Student: A methionine on one of the target's loops stands out at this site, a flexible, oily side chain that a binder could wrap around. The target is an ImmA/IrrE family metallo-endopeptidase from Acetobacteraceae.

Target sequence: MDQMSRTQDLTFAPDRPVLVKPLRASREAVEAAADALGARLGFAPGEKLEEAVARLGGRIHRGGPNLWFRNQRLSFLADAPDRFELHLLGIATPARARLDLAHELGHFVLHDLALRREHGEGIRTAAPSMVSPHDAEGQRADLEAFWFAHQILMPAAAFREAWADGARDISAEDRLHRMATRFGVPMRSAEVRAEFLGLETSQQAA

Starting minibinder, 76 residues: NKDEKLKKEFKKAEKEGIEKMKKKKKITMEEFWELIEDSLSDVFKKPGSERGLQIYDDLLDDFIKQFKKVFFKLNK

Backbone model:
């Protein structure tokens, strides 16, 4: 049955989705939510996210077909509090896919829940894969999902411990590559995390 | 030298893809995502190492960011 493929425009759906909006919580509150989810799922840093997503009622799609709403590609769509789908780029590496999964899980945990508390559990919710730089609301929601993703994939205590454990007179670049491998994230993400945590990333770089 | 080759391939694909986007003036979001995938189809070869995958990830992030920047300038 190939009619109604996943490449469809939801603009004309009878129960059109509500687009996510920012929680406007502090970074610390978002990070606490990420820690709470990790604890409830028994999720350890470096582990695959796919099983956790499935336990929450999610399905993962890589590459096409795409979902569209108001000329926007959707990366997240939830039909119910326990039924959602995440849409990843087909050209992503495993580490990039893991980061993107955690980002969209952030929308599920933070933004889907908040919208259902406001509008009722019977709504559909969605997040676009790309937010205009002129959409301040969407940009803040993405920032919150970014905070969530970094915390759940790279919890501060685990990251600091691994950073210290790997200090054996190697370059800052090689140290970051090892961190990226250990936590299953892009190297740029590990670098941003180290900087946020105040870890020395430039020693011996020159 | 595989790392430098990958970087050069990404820079070439980025330049060519942005030129195609500018030539069309204004493209839809669907055309934008198709252009990203088409631009990288020849570059998306399995890197031979974990380090190569990590370089690919960073280059992909920069590639998408640059394409988004141009897209929104052209469609404003």
């Amino acid at each position: 049955m190939d009619q109604m493929s996943r490449t469809q425009d939801l603009t004309f759906a009878p129960d059109r989705p509500v687009l996510v909006k920012p929680l406007r919580a502090s970074r610390e509150a978002v990070e606490a939510a990420a820690d709470a989810l990790g604890a409830r799922l028994g999720f350890a840093p470096g582990e695959k996210l796919e099983e956790a997503v499935a336990r929450l009622g999610g399905r993962i799609h890589r590459g096409g077909p795409n979902l569209w709403f108001r000329n926007q590609r959707l990366s997240f769509l939830a039909d119910a509090p326990d039924r959602f789908e995440l849409h990843l780029l087909g050209i992503a590496t495993p580490a990039r896919a893991r980061l993107d999964l955690a980002h969209e899980l952030g929308h599920f945990v933070l933004h889907d829940l908040a919208l259902r508390r406001e509008h009722g559990e019977g709504i559909r919710t969605a997040a676009p894969s790309m937010v205009s730089p002129h959409d301040a609301e969407g940009q803040r929601a993405d920032l919150e999902a970014f905070w969530f993703a970094h915390q759940i994939l790279m919890p501060a205590a685990a990251f600091r411990e691994a950073w210290a454990d790997g200090a054996r007179d190697i370059s800052a670049e090689d140290r970051l590559h090892r961190m990226a491998t250990r936590f299953g994230v892009p190297m740029r993400s590990a670098e941003v995390r180290a900087e946020f945590l105040g870890l020395e990333t430039s020693q011996q770089a020159a | 030298n595989k790392d430098e080759k990958l970087k050069k391939e990404f820079k070439k694909a980025e330049k060519e893809g942005i030129e195609k986007m500018k030539k069309k003036k204004k493209i839809t979001m669907e055309e934008f995502w198709e252009l990203i995938e088409d631009s990288l189809s020849d570059v998306f070869k399995k890197p031979g190492s974990e380090r190569g995958l990590q370089i690919y990830d960073d280059l992909l992030d920069d590639f998408i960011k640059q394409f988004k920047k141009v897209f929104f300038k052209l469609n404003k």

Tutor: That is the target's M130. The binder's second and third helices face it and a stretch from L89 to T93, and the third also reaches the target's H177 and R188. Every structure and binding outcome here comes from computation, with nothing measured at the bench.

Student: What do the binder mutations E30K and R51Q do together?

Tutor: Predicted affinity falls sharply. Position 30, on the second helix, still rests against the target's W68. On the third, Q51 gives up arginine's salt bridges to the target's E173 and D174 and its hydrogen bond to H177. Losing that positive charge is the likelier cause.

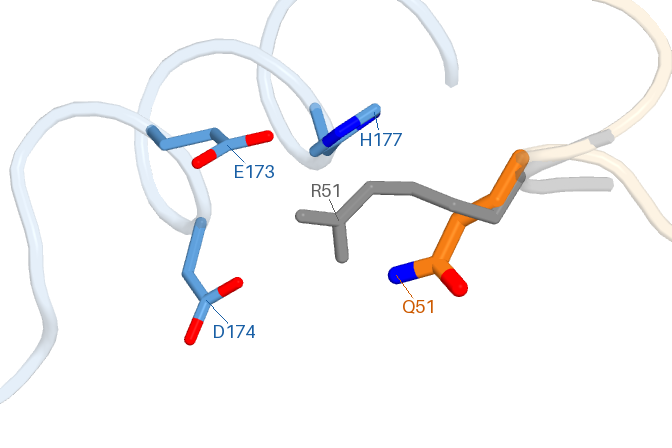
R51Q beside the target's E173, D174 and H177, with the old side chain gray, the new one orange and target residues blue. The close-ups each come from a single predicted structure, whose polar contacts are dashed; only those that persist from model to model count as bonds in the text.

Student: What about Q54A with K68F, both on the third helix?

Tutor: Predicted affinity drops steeply. F68 adds packing against the target's S132 and P133, but alanine cannot keep glutamine's hydrogen bonds to H177 and T181. The extra packing apparently cannot replace them.

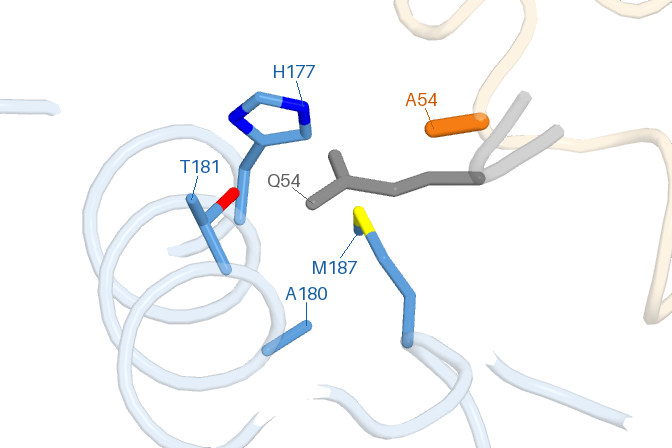
Q54A with the target's H177, A180, T181 and M187.

Student: And D61G with F72I?

Tutor: Predicted affinity falls. Position 61 makes little contact either way, though glycine may loosen the helix. I72 keeps the target's P133 but loses M130 and S132, which the broader ring reached.

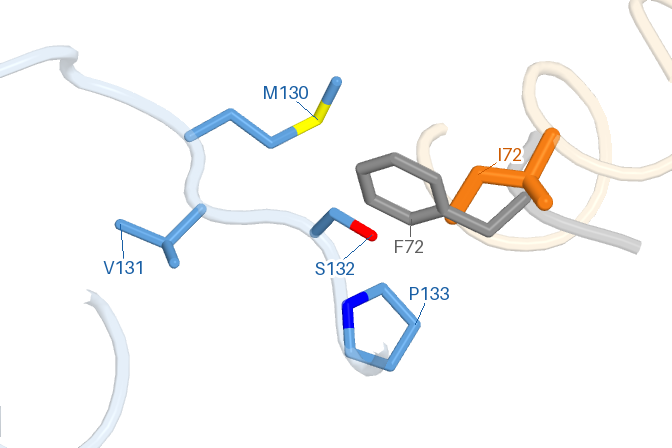
F72I near the target's M130, S132 and P133.

Student: How do R51K and D57Y fare?

Tutor: There is a large fall in predicted affinity, and no reliable pose. The binder's D57 had hydrogen bonded to the target's T93 and nestled against P186. Tyrosine may be too bulky there, and lysine may not reproduce the bonds of R51.

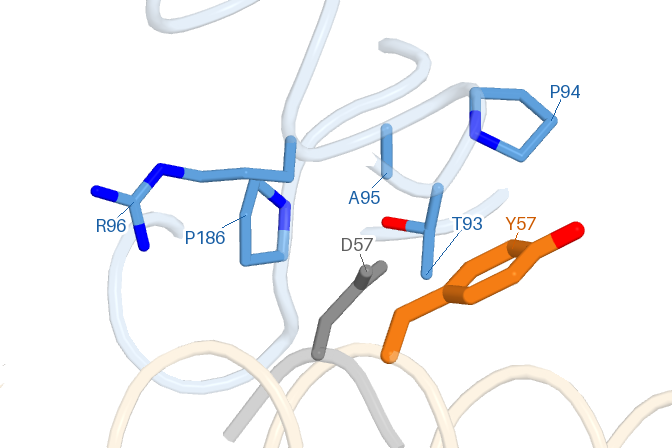
D57Y among the target's T93, R96 and P186.

Student: What if D57E is paired with F32Q?

Tutor: Predicted affinity plunges, and the binder's placement is uncertain. Q32 puts a polar group where a ring lay against the target's M130. E57 keeps its charge but may overshoot T93.

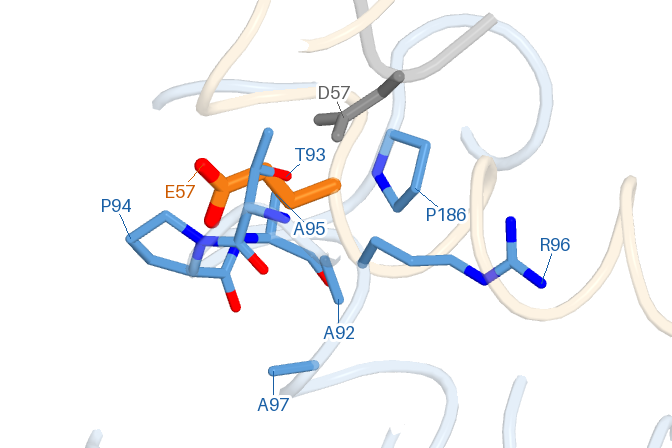
D57E laid onto the earlier design's pose, near the target's T93, R96 and P186.

Student: And F32Y with F72L?

Tutor: Predicted affinity falls far, again without a dependable pose. Both phenylalanines packed against the target's M130. Aromatic rings suit methionine's sulfur, so losing one, or adding a hydroxyl to the other, could spoil the fit.

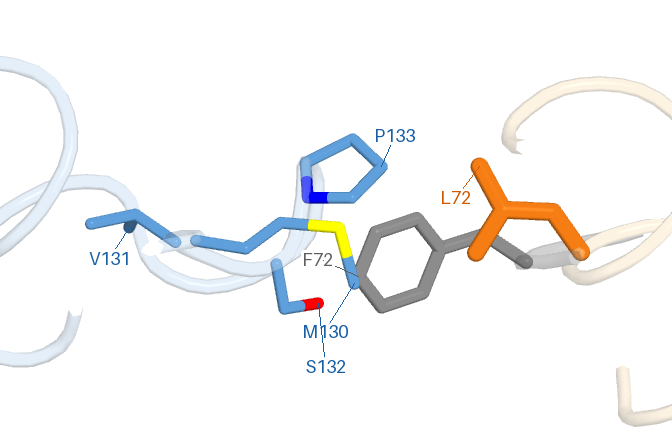
F72L beside the target's M130, S132 and P133.

Student: What happens with L53K and D61F?

Tutor: Predicted affinity rises, and this mutant replaces the starting design as the current lead. Position 53 only grazes the target's T93, before and after. D61 hardly engaged the target, whereas F61 packs against R96, L99, P186 and R188. A ring suits leucine, proline and the long stems of arginines, so it probably drives the gain, though it is not tested alone.

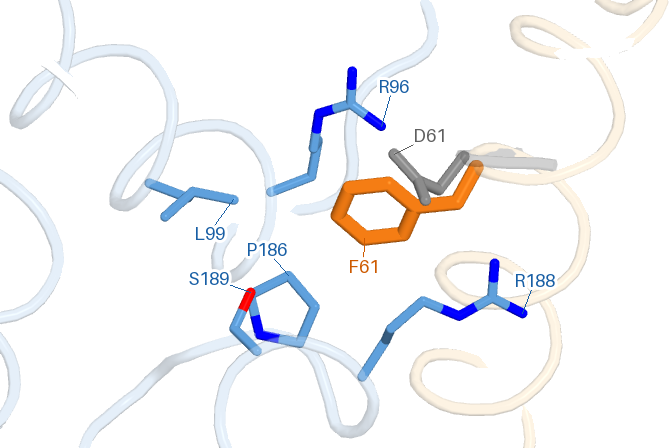
D61F among the target's R96, L99, P186 and R188.

Student: On that lead, what do R51E and Q54D do?

Tutor: They send predicted affinity far down, with no trustworthy pose. R51 had paired with the target's D174, and Q54 had bonded to H177 and T181. New acids near an acidic patch probably repel it.

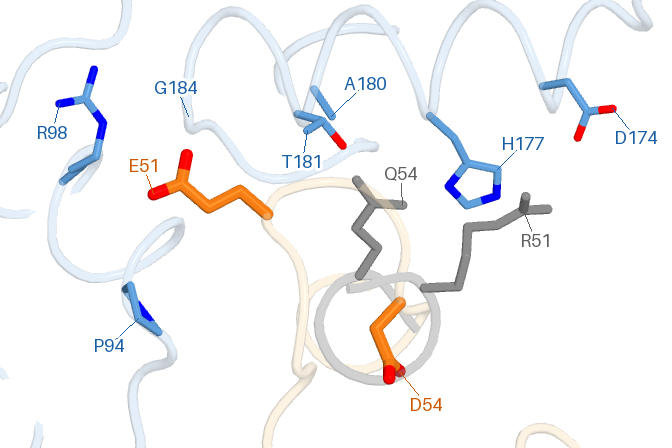
R51E and Q54D laid onto the earlier design's pose, near the target's D174, H177 and T181.

Student: How about E37L with F61Y?

Tutor: Predicted affinity falls heavily. L37, on the second helix, trades a hydrogen bond to the target's G90 backbone for packing on I91. Y61 keeps the target's arginines but loses L99 and P186, suggesting its hydroxyl fits poorly.

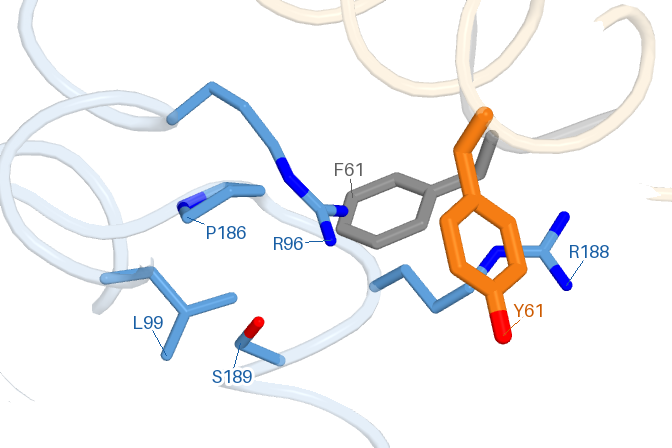
F61Y with the target's R96, L99, P186 and R188.

Student: And I36M with E50N?

Tutor: Predicted affinity rises, making this the current lead, with K53 and F61 retained. N50 hydrogen bonds to the target's T181, which glutamate only brushed. M36 touches the target's L89 and I91 lightly, while the binder's W33 gains packing on S129 and its E37 on I91. The shorter, neutral amide may fit better, but either mutation could contribute.

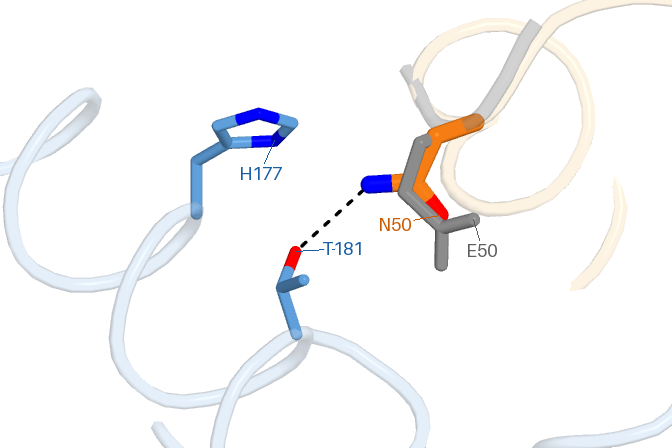
E50N beside the target's H177 and T181.

Student: What about E9L and M21D, on the first helix?

Tutor: Predicted affinity drops a long way. Neither position holds the target before or after, yet the binder's F32 loses M130 and its W33 loses R73 and S129. Replacing methionine with a charge may disturb the binder's fold.

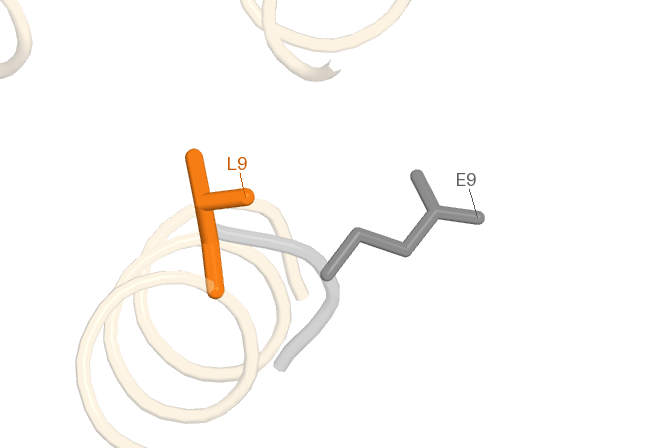
E9L, with the old binder laid onto the new pose and no target residue close enough to draw.

Student: What comes of K26Q with F71Y?

Tutor: A fall in predicted affinity. Loop position 26 makes no lasting contact, and Y71 packs on the target's M130 as phenylalanine did. The binder's E37 and F44 lose contacts along the target's G90 to A92, for no evident reason.

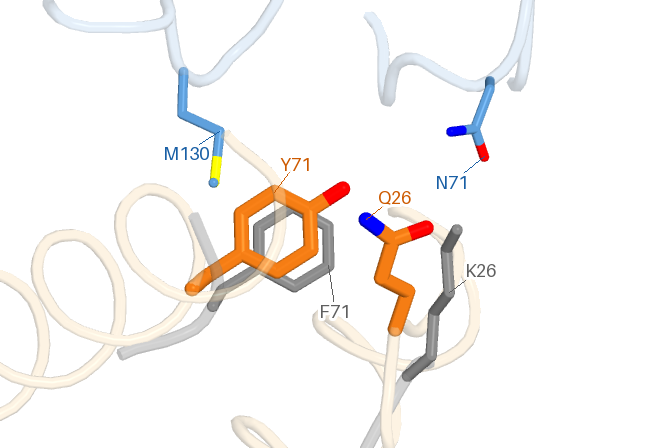
F71Y and K26Q, with the target's N71 and M130.

Student: And E30K combined with Q54D?

Tutor: Predicted affinity falls markedly. K30 stays against the target's W68. D54 keeps a hydrogen bond to H177 but loses those to its backbone and to T181, plausibly because aspartate is shorter and lacks an amide donor.

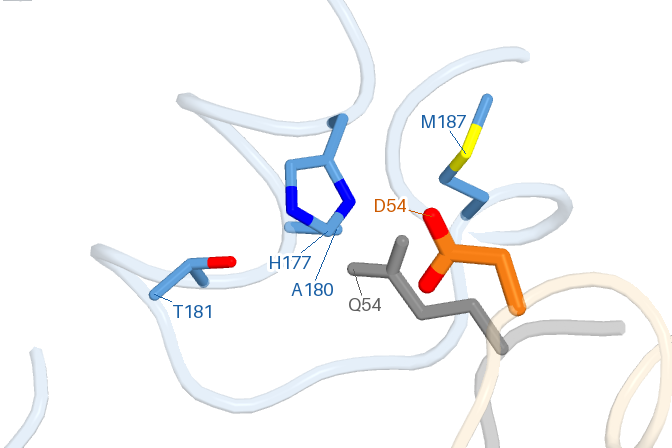
Q54D near the target's H177, T181 and M187.

Student: How does E30R with R51N do?

Tutor: Predicted affinity is far lower. R30 still lies on the target's W68, while the short, neutral N51 loses the salt bridge to E173. Position 30 has only turned positive alongside other mutations, so its share is unknown.

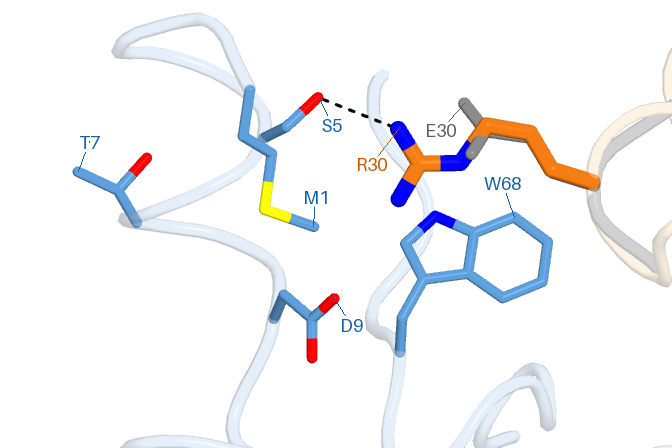
E30R near the target's T7, D9 and W68.

Student: What about F44Y and Q54W?

Tutor: Predicted affinity falls steeply. Y44, on the second helix, keeps the target's I91 and bonds to the A92 backbone. W54 packs on the target's E173, H177 and M187 but forfeits glutamine's hydrogen bonds, and the binder's N50 loses its bond too. Bulk seems a poor substitute for polar pairing here.

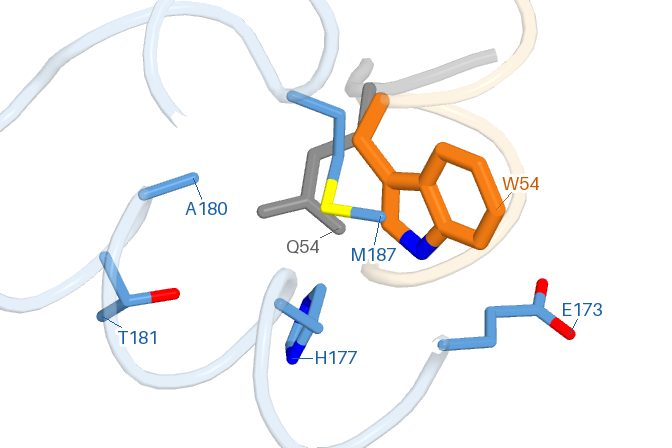
Q54W among the target's E173, H177, T181 and M187.

Student: And D58M with D62W?

Tutor: Predicted affinity tumbles, and no convincing pose emerges. D58 had hydrogen bonded to the backbone of the target's R188, and D62 had formed a salt bridge with its side chain. Hydrophobic replacements presumably leave that arginine without partners.

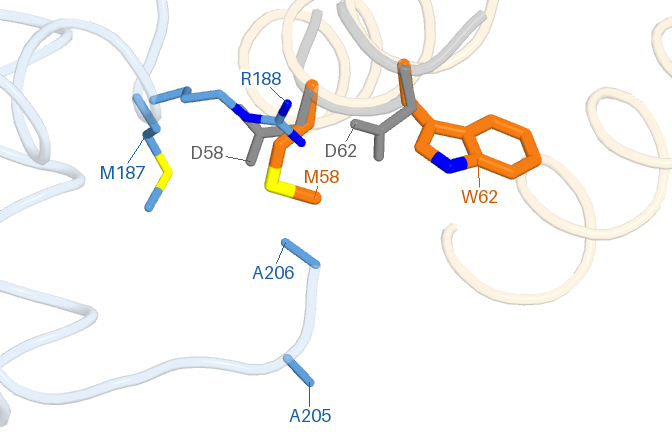
D58M and D62W laid onto the earlier design's pose, near the target's M187 and R188.

Student: What do F32W and K53L do?

Tutor: Predicted affinity falls substantially. W32 still packs on the target's M130, and L53 skims T93 as lysine did. The binder's E37 and F44 lose contacts, but they do so in unrelated mutants too, so the cause is unclear.

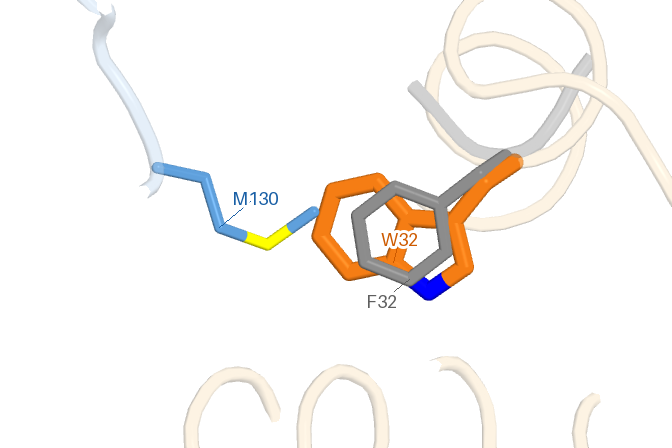
F32W beside the target's M130.

Student: And F44Q with N50F?

Tutor: Predicted affinity drops sharply. Q44 abandons the target's I91 and A92. F50 packs on the target's T181 but cannot hydrogen bond to it, and the binder's Q54 loses its bond there as well. Each new side chain seems mismatched to its patch.

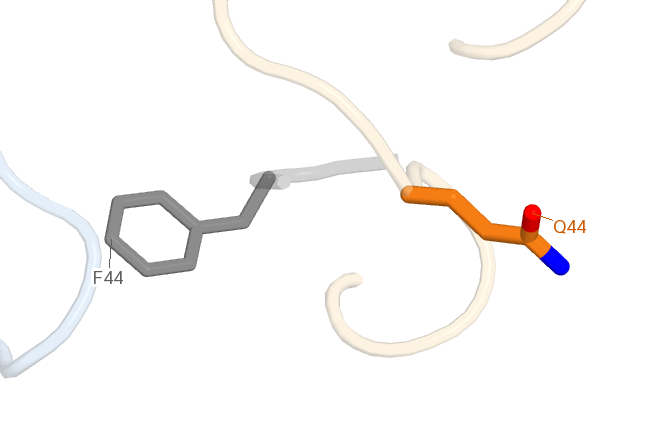
F44Q, with the old binder laid onto the new pose and no target residue close enough to draw.

Student: Which design is best overall?

Tutor: The one carrying I36M, E50N, L53K and D61F. Its predicted affinity is far above the starting design's, and its interface is modelled with confidence.

Final sequence: NKDEKLKKEFKKAEKEGIEKMKKKKKITMEEFWELMEDSLSDVFKKPGSNRGKQIYDDLLFDFIKQFKKVFFKLNK

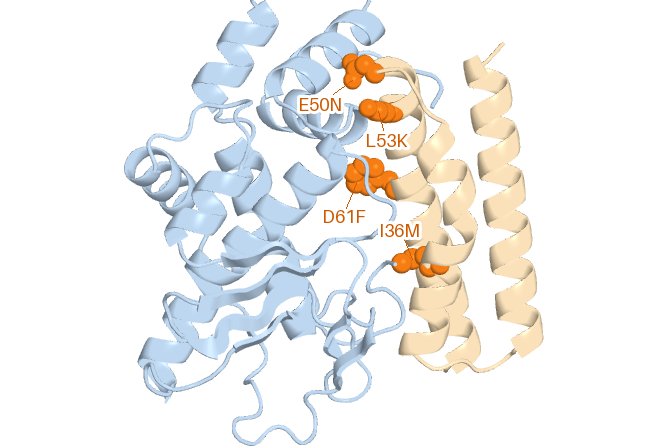
The final complex, with the target pale blue, the binder pale orange and side chains that differ from the start as orange spheres.

Student: So what does this target want from a binder?

Tutor: The predictions favor hydrophobic packing in three places. The binder's M29, F32, F71 and F72 gather around the target's M130, with W33 nearby on W68 and L89. Its L40 and F44 cover the target's I91, and its F61 sits against R96, L99, P186 and R188.

Elsewhere they favor well-matched polar groups. The binder's amides N50 and Q54 serve the target's T181 and H177, and its positive R51 meets E173. Its acids E37 and D57 bond to the target's G90 backbone and T93, while D58 and D62 hold R188.

Mutations came in pairs, so individual blame is inferred. Still, the predictions argue against removing arginine at binder position 51, putting acids at 51 or 54, swapping hydrogen bonders for bulky hydrophobes, or altering the interface phenylalanines, even to tyrosine.